Engineer: The target is mitochondrial cytochrome c oxidase assembly factor 4 homolog, from jawed vertebrates: MSTPSPHDRSQRPGADQEEDPVDQMISRTGCGELHYAVQDCMAEHQDWRRCQGQVQTFKDCMATFQKARKEQLMKQANAPPTQSA

The starting design is an 88-residue minibinder: PSAAEIRRELEEAKRKVEDALRRYGSRMSDEGRRTLRRLLEKIESSIELVPRNQSMAWFNVIVLIIILNPAAVELGVEELEMEMEPSQ

This is the structural model for those sequences.
């Protein structure tokens, strides 16, 4: 009898891993790489003005996700529960 | 943005997250509660940062607002939504 397997105690040796639930939530939106790019830019330059491009791209990605989600909910009010893309 | 304005935004966000935990914490998943508590930790760290690195604290506000609106949708908590105030 084995212990439950889907645990990975491979704690990252110093990178941003999935331990942070905020990062996990952002990854579920599909914008996680852009979030990491913003953090990476700020860690290196320490000047948000040099990171405005990354910030804008991340902001656009998150806004697109939110808009798509709201549109899906509005369609749900008018149609039977169908989940074809 | 002045230090007072940055602190005010952070304190407002802190209050919204605390209120959401009090009102909805028992109804959300364990992952949802952990997410809000982590956001609260990030907000508190940013408040401490204001007098030491105002520019980084402001950047943290910008990122926080970008994150909070989708988080409200994911967690089903409208009270988390914040408006981006482009005053600066």
């Amino acid at each position: 009898m084995s212990t439950p397997s889907p645990h990975d105690r491979s704690q990252r040796p110093g990178a941003d891993q999935e331990e942070d639930p905020v990062d996990q939530m952002i990854s579920r939106t599909g914008c996680g790489e852009l979030h990491y790019a913003v953090q990476d830019c700020m860690a290196e330059h320490q000047d948000w003005r040099r990171c405005q491009g990354q910030v804008q791209t991340f902001k656009d990605c998150m806004a697109t996700f939110q808009k798509a989600r709201k549109e899906q909910l509005m369609k749900q009010a008018n149609a039977p529960p169908t989940q074809s893309a | 943005p002045s230090a007072a304005e940055i602190r005010r935004e952070l304190e407002e966000a802190k209050r919204k997250v605390e209120d959401a935990l009090r009102r909805y914490g028992s109804r959300m998943s364990d992952e949802g509660r952990r997410t809000l508590r982590r956001l609260l930790e990030k907000i508190e760290s940013s408040i401490e940062l204001v007098p030491r690195n105002q520019s980084m604290a402001w950047f943290n506000v910008i990122v926080l607002i970008i994150i909070l609106n989708p988080a409200a949708v994911e967690l089903g908590v409208e009270e988390l939504e914040m408006e981006m105030e482009p005053s600066q």

How does it sit?

Analyst: All structures and binding outcomes here are computed, not measured. The binder's second helix lies against target P21 and V22, with salt bridges to target D20 and R28. Its third helix covers a hydrophobic surface including target M42, W48, F58 and M62, and reaches target R69.

Engineer: Binder R34 touches target P21, while binder K42 pairs with target D20 and touches V22. Might R34G/K42R be expected to bind more poorly?

Analyst: No, predicted binding is similar, so the starting design remains the parent. Glycine nearly loses target P21, while arginine keeps lysine's contacts and adds a salt bridge to target D23. The effects may cancel.

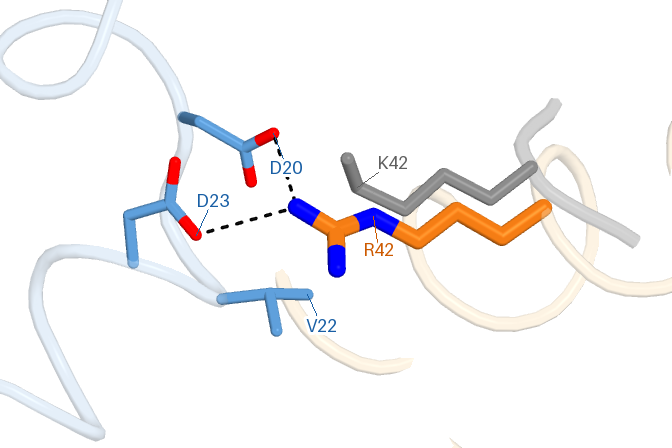
K42R near target D20, V22 and D23, with the old side chain gray, the new one orange and target residues blue. Only one of the repeated predictions is pictured each time, with dashes for its possible hydrogen bonds; the text counts only contacts that most of the models share.

Engineer: Binder S55 only grazes target W48. Does S55A retain less affinity than the parent?

Analyst: No, it is predicted to retain about the same, and is set aside. Alanine also just brushes the ring, so probably little is gained or lost.

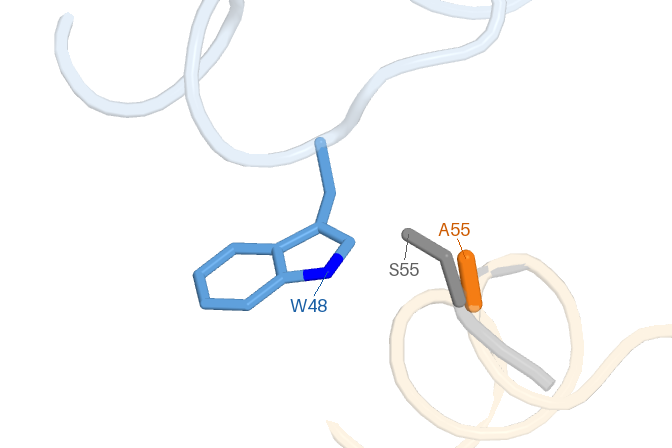
S55A beside target W48.

Engineer: Binder M84, in a loop, hardly reaches target K59. Is M84W expected to enhance or reduce affinity?

Analyst: It is expected to enhance it, and becomes the parent. Tryptophan lies against target K59, M62 and A63 and hydrogen-bonds to Q66. Its broad ring plausibly anchors the loop.

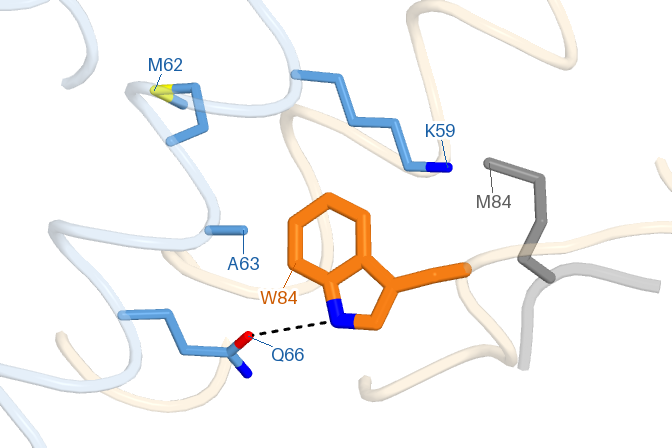
M84W with target K59, M62, A63 and Q66.

Engineer: Binder W58 touches target W48, binder A71 target M25, and binder V73 target Q66, R69 and K70. Binder W84 sits as just described. Does W58M/A71L/V73F/W84M leave binding intact?

Analyst: Yes, predicted binding is essentially untouched, and the parent stays. The loop contacts vanish, binder M58 and L71 keep their partners, and phenylalanine trades target Q66 for L73. Extra packing by binder E74 and L75 on target M25 may offset the loss.

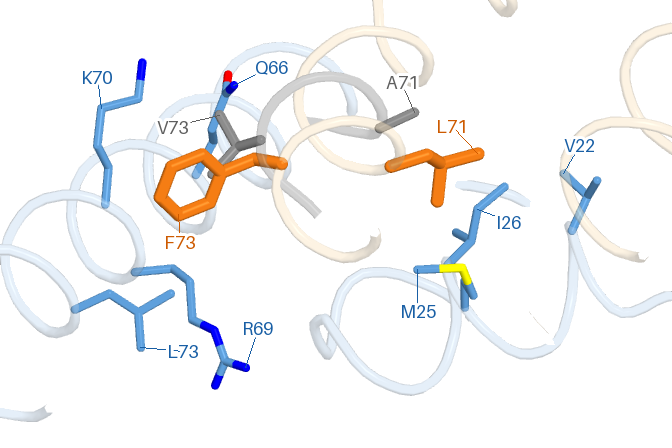
V73F/A71L with target M25, Q66, R69, K70 and L73.

Engineer: Binder R38 forms a salt bridge with target D20 and touches P21 and V22. Binder S55 skims target Q46, D47 and W48. Does R38N/S55M strengthen or weaken the complex?

Analyst: It weakens the modelled complex and is dropped. Asparagine keeps only target P21, while methionine reaches target Q46. The lost charge pair is a likely cause, though the changes are not separated.

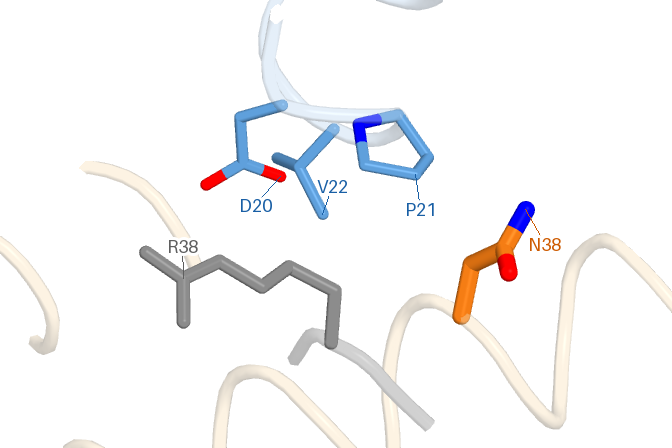
R38N with target D20, P21 and V22.

Engineer: Binder T35 rests on target V22, and binder I62 on target W48. What would you expect from T35I/I62M?

Analyst: Expect stronger binding, probably, and both changes carry forward. Isoleucine shifts to target P21 and M25, while methionine stays on target W48. Replacing a hydroxyl with hydrocarbon may suit that nonpolar patch, but either change could be responsible.

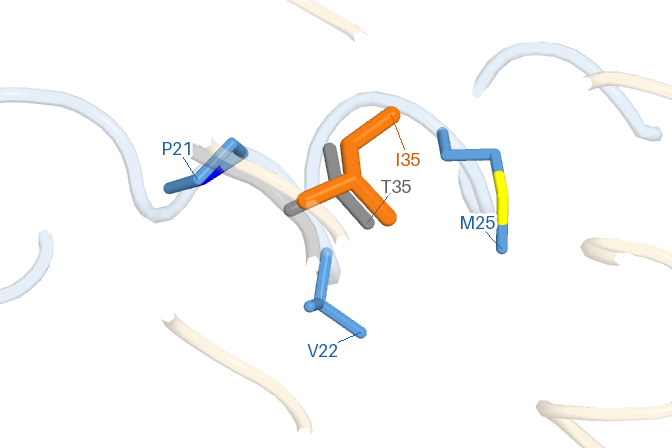
T35I with target P21, V22 and M25.

Engineer: Binder V73 meets target Q66, R69 and K70. Might V73F alone be expected to bind more poorly?

Analyst: Yes, far poorer binding is expected, so valine stays. The ring adds target L73, but binder F59 loses target W48, binder W84 loses target K59, and binder E81 loses its salt bridge to target K70. In this parent, the added bulk may shift the wider interface.

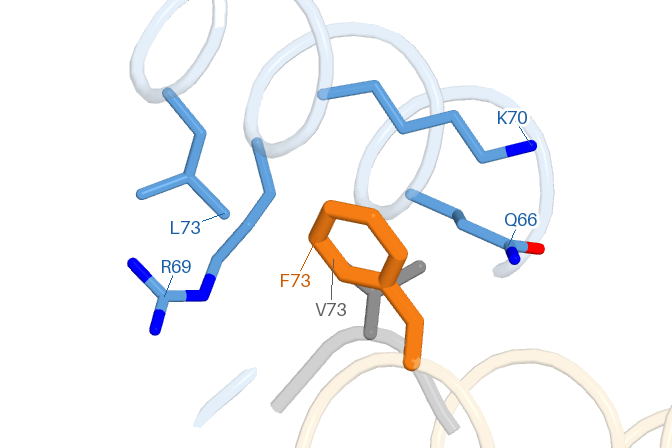
V73F with target Q66, R69, K70 and L73.

Engineer: Binder R34 touches target P21, and binder F59 target V38, M42 and W48. Binder I67 meets target V22, I26 and F58, and binder E74 target F65 and R69. Does R34K/F59V/I67K/E74D retain less affinity than the parent?

Analyst: Yes, far less by prediction, and it is rejected. Valine loses target V38, and aspartate keeps the salt bridge to target R69 but loses F65. Binder K67 leaves target F58 and hydrogen-bonds to H35. Reduced packing and a charge in a hydrophobic patch are both plausible costs.

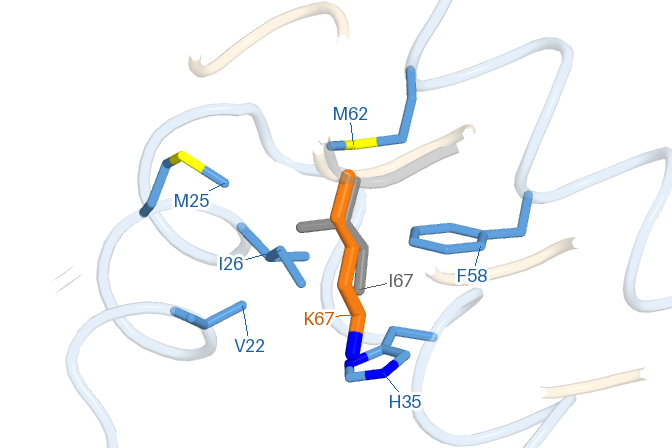
I67K with target V22, I26, H35 and F58.

Engineer: Binder F59 sits against target V38, M42 and W48. Is F59Y expected to enhance or reduce affinity?

Analyst: It is expected to enhance it, giving a new parent. Tyrosine touches the same residues, so the contacts do not explain the gain.

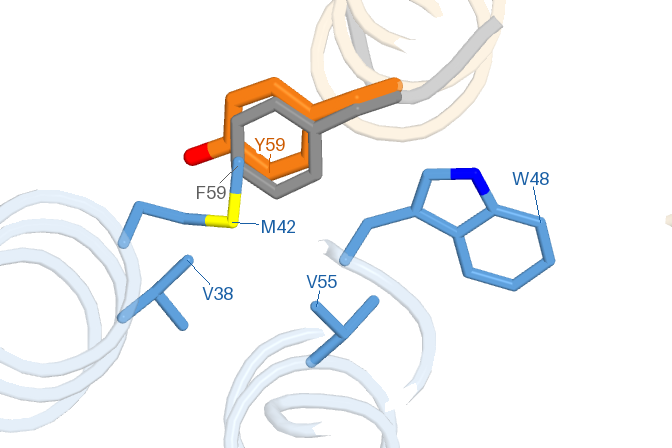
F59Y with target V38, M42, W48 and V55.

Engineer: Binder W58 touches target W48, and binder W84 holds target K59, M62, A63 and Q66. Does W58M/W84M leave binding intact?

Analyst: No, it severely impairs predicted binding and is discarded. Binder M58 keeps target W48, but binder Y59 loses it, binder M84 has no lasting contact, and binder E85 loses a salt bridge to target K59. Releasing the loop may hurt here because the extra packing seen with W58M/A71L/V73F/W84M is missing.

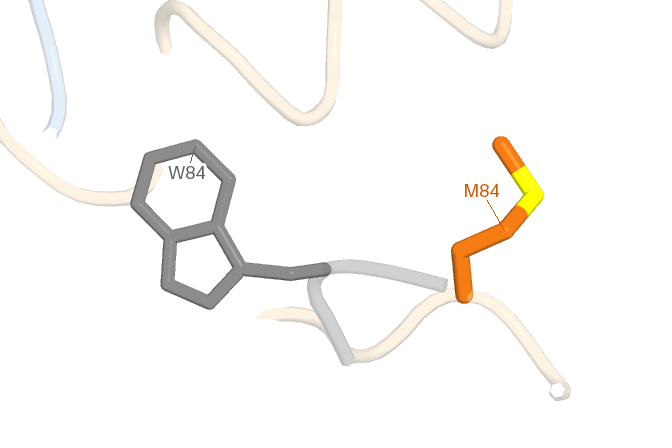
W84M, with the old binder laid onto the new pose and no target residue close enough to draw.

Engineer: Binder W58 and Y59 share target W48, with the tyrosine also on target V38 and M42. Binder I67 meets target V22, I26 and F58, and binder P70 target M62 and F65. Does W58M/Y59F/I67L/P70N strengthen or weaken the complex?

Analyst: It strengthens the modelled complex and becomes the parent. Binder M58 keeps target W48, while binder F59 settles on target V38, Q39, M42 and V55. Leucine meets target M25 and I26, and asparagine target M25, M62 and Q66. Removing a proline may relax the helix, but no single change can be credited.

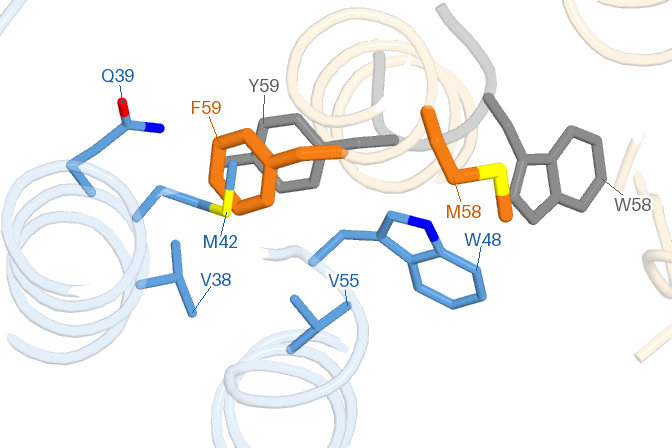
Y59F/W58M with target V38, Q39, M42, W48 and V55.

Engineer: Binder Q88, at the chain's end, scarcely meets target R49. What would you expect from Q88I?

Analyst: Expect roughly unchanged binding, so the parent stays. Isoleucine finds no stable partner, suggesting this position lies outside the interface.

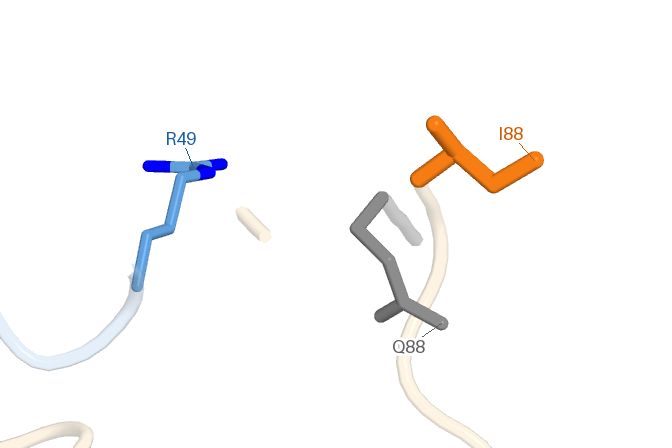
Q88I with target R49.

Engineer: Binder M56 touches target M42, and binder M58 target W48. Binder N69 grazes target Q66, and binder V73 meets target Q66, R69 and K70. Might M56V/M58Y/N69F/V73Q be expected to bind more poorly?

Analyst: Yes, much poorer binding is expected, and none is kept. Valine and tyrosine keep their partners and phenylalanine rests on target Q66, but glutamine loses target R69 and K70. Binder M62 also loses target V55. Thinner packing may contribute, though the cause is not isolated.

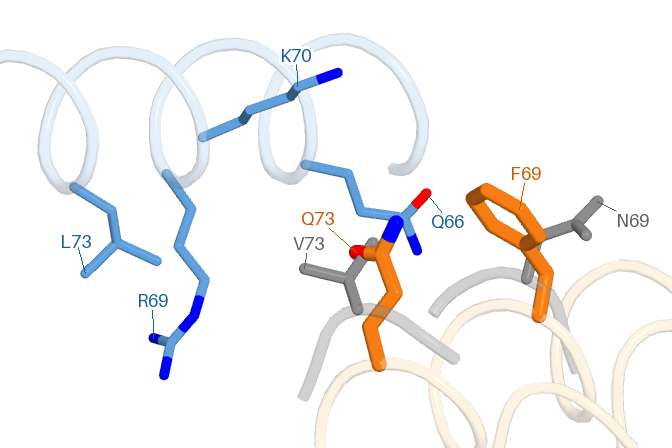
V73Q/N69F with target Q66, R69, K70 and L73.

Engineer: Binder F59 contacts target V38, Q39, M42 and V55, and binder V73 still meets target Q66, R69 and K70. Does F59L/V73F retain less affinity than the parent?

Analyst: No, predicted affinity is about the same, and the parent stands. Leucine covers target V38, M42 and W48. Phenylalanine keeps valine's partners, although binder E74 loses its salt bridge to target R69. The cost of V73F apparently depends on the surrounding sequence.

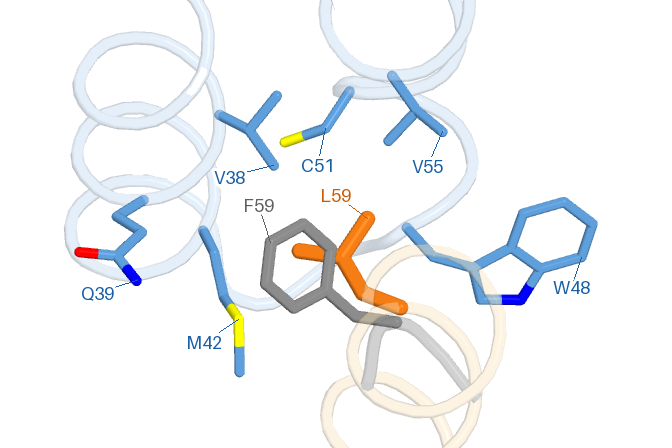
F59L with target V38, Q39, M42, W48 and V55.

Engineer: Binder I35 lies on target P21 and M25, and binder M62 on target W48 and V55. Is I35M/M62F expected to enhance or reduce affinity?

Analyst: It is expected to reduce it sharply, and is dropped. Binder M35 keeps only target M25, and binder R34 also loses target P21. Phenylalanine keeps the old partners. The loss around target P21 may matter, as may the rigid ring's fit.

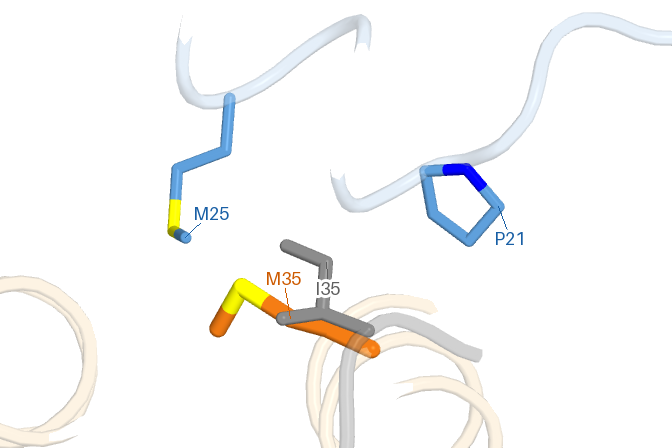
I35M with target P21 and M25.

Engineer: Binder N69 and A71 only brush target Q66 and M25, respectively. Does N69I/A71T leave binding intact?

Analyst: Yes, computed binding is essentially unchanged, and the parent is kept. Isoleucine settles against target Q66, threonine remains marginal, and binder N70 loses target M25. These small shifts may balance.

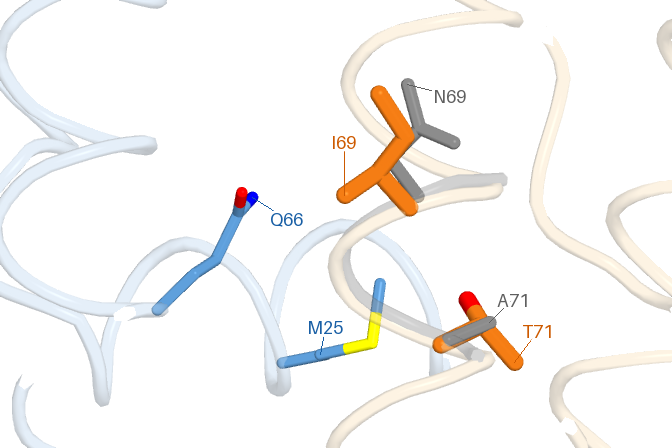
N69I/A71T with target M25 and Q66.

Engineer: Which design is best overall?

Analyst: The one carrying T35I/W58M/I62M/I67L/P70N/M84W, with a confidently modelled interface and far better predicted binding than the start: PSAAEIRRELEEAKRKVEDALRRYGSRMSDEGRRILRRLLEKIESSIELVPRNQSMAMFNVMVLIILLNNAAVELGVEELEMEWEPSQ

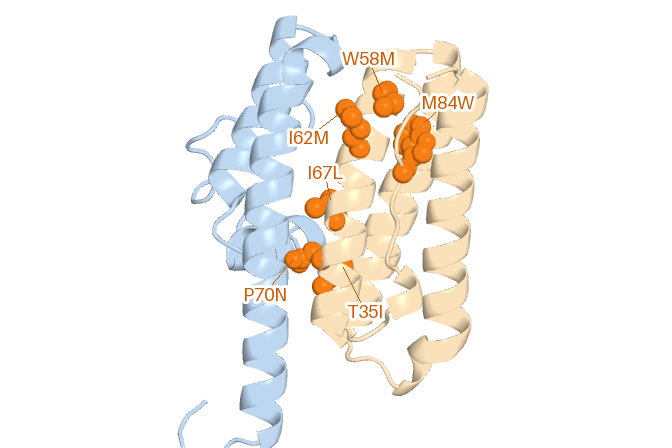
The whole final complex, with the target pale blue, the binder pale orange and side chains that differ from the start as orange spheres.

Engineer: What does this target want from a binder?

Analyst: On the second helix, the predictions favor positive side chains at binder 38 and 42 facing target D20, with binder I35 on target P21 and M25. On the third, they favor hydrophobic packing: binder M56, M58, M62 and an aromatic residue at 59 around target M42, W48 and V55, then binder I66 on target F58 and binder L67 on target I26. Binder N70, a compact V73 and an acidic E74 extend the interface to target Q66 and R69. Tryptophan at binder 84 is favored as a single change, though it is not among the final model's firm contacts.

The predictions argue against shortening binder R38, placing a charge at binder 67, putting glutamine at binder 73, or combining I35M with M62F, although each warning comes from grouped changes. Phenylalanine at binder 73 and removal of binder W84 are risky, being tolerated in some combinations and very costly in others.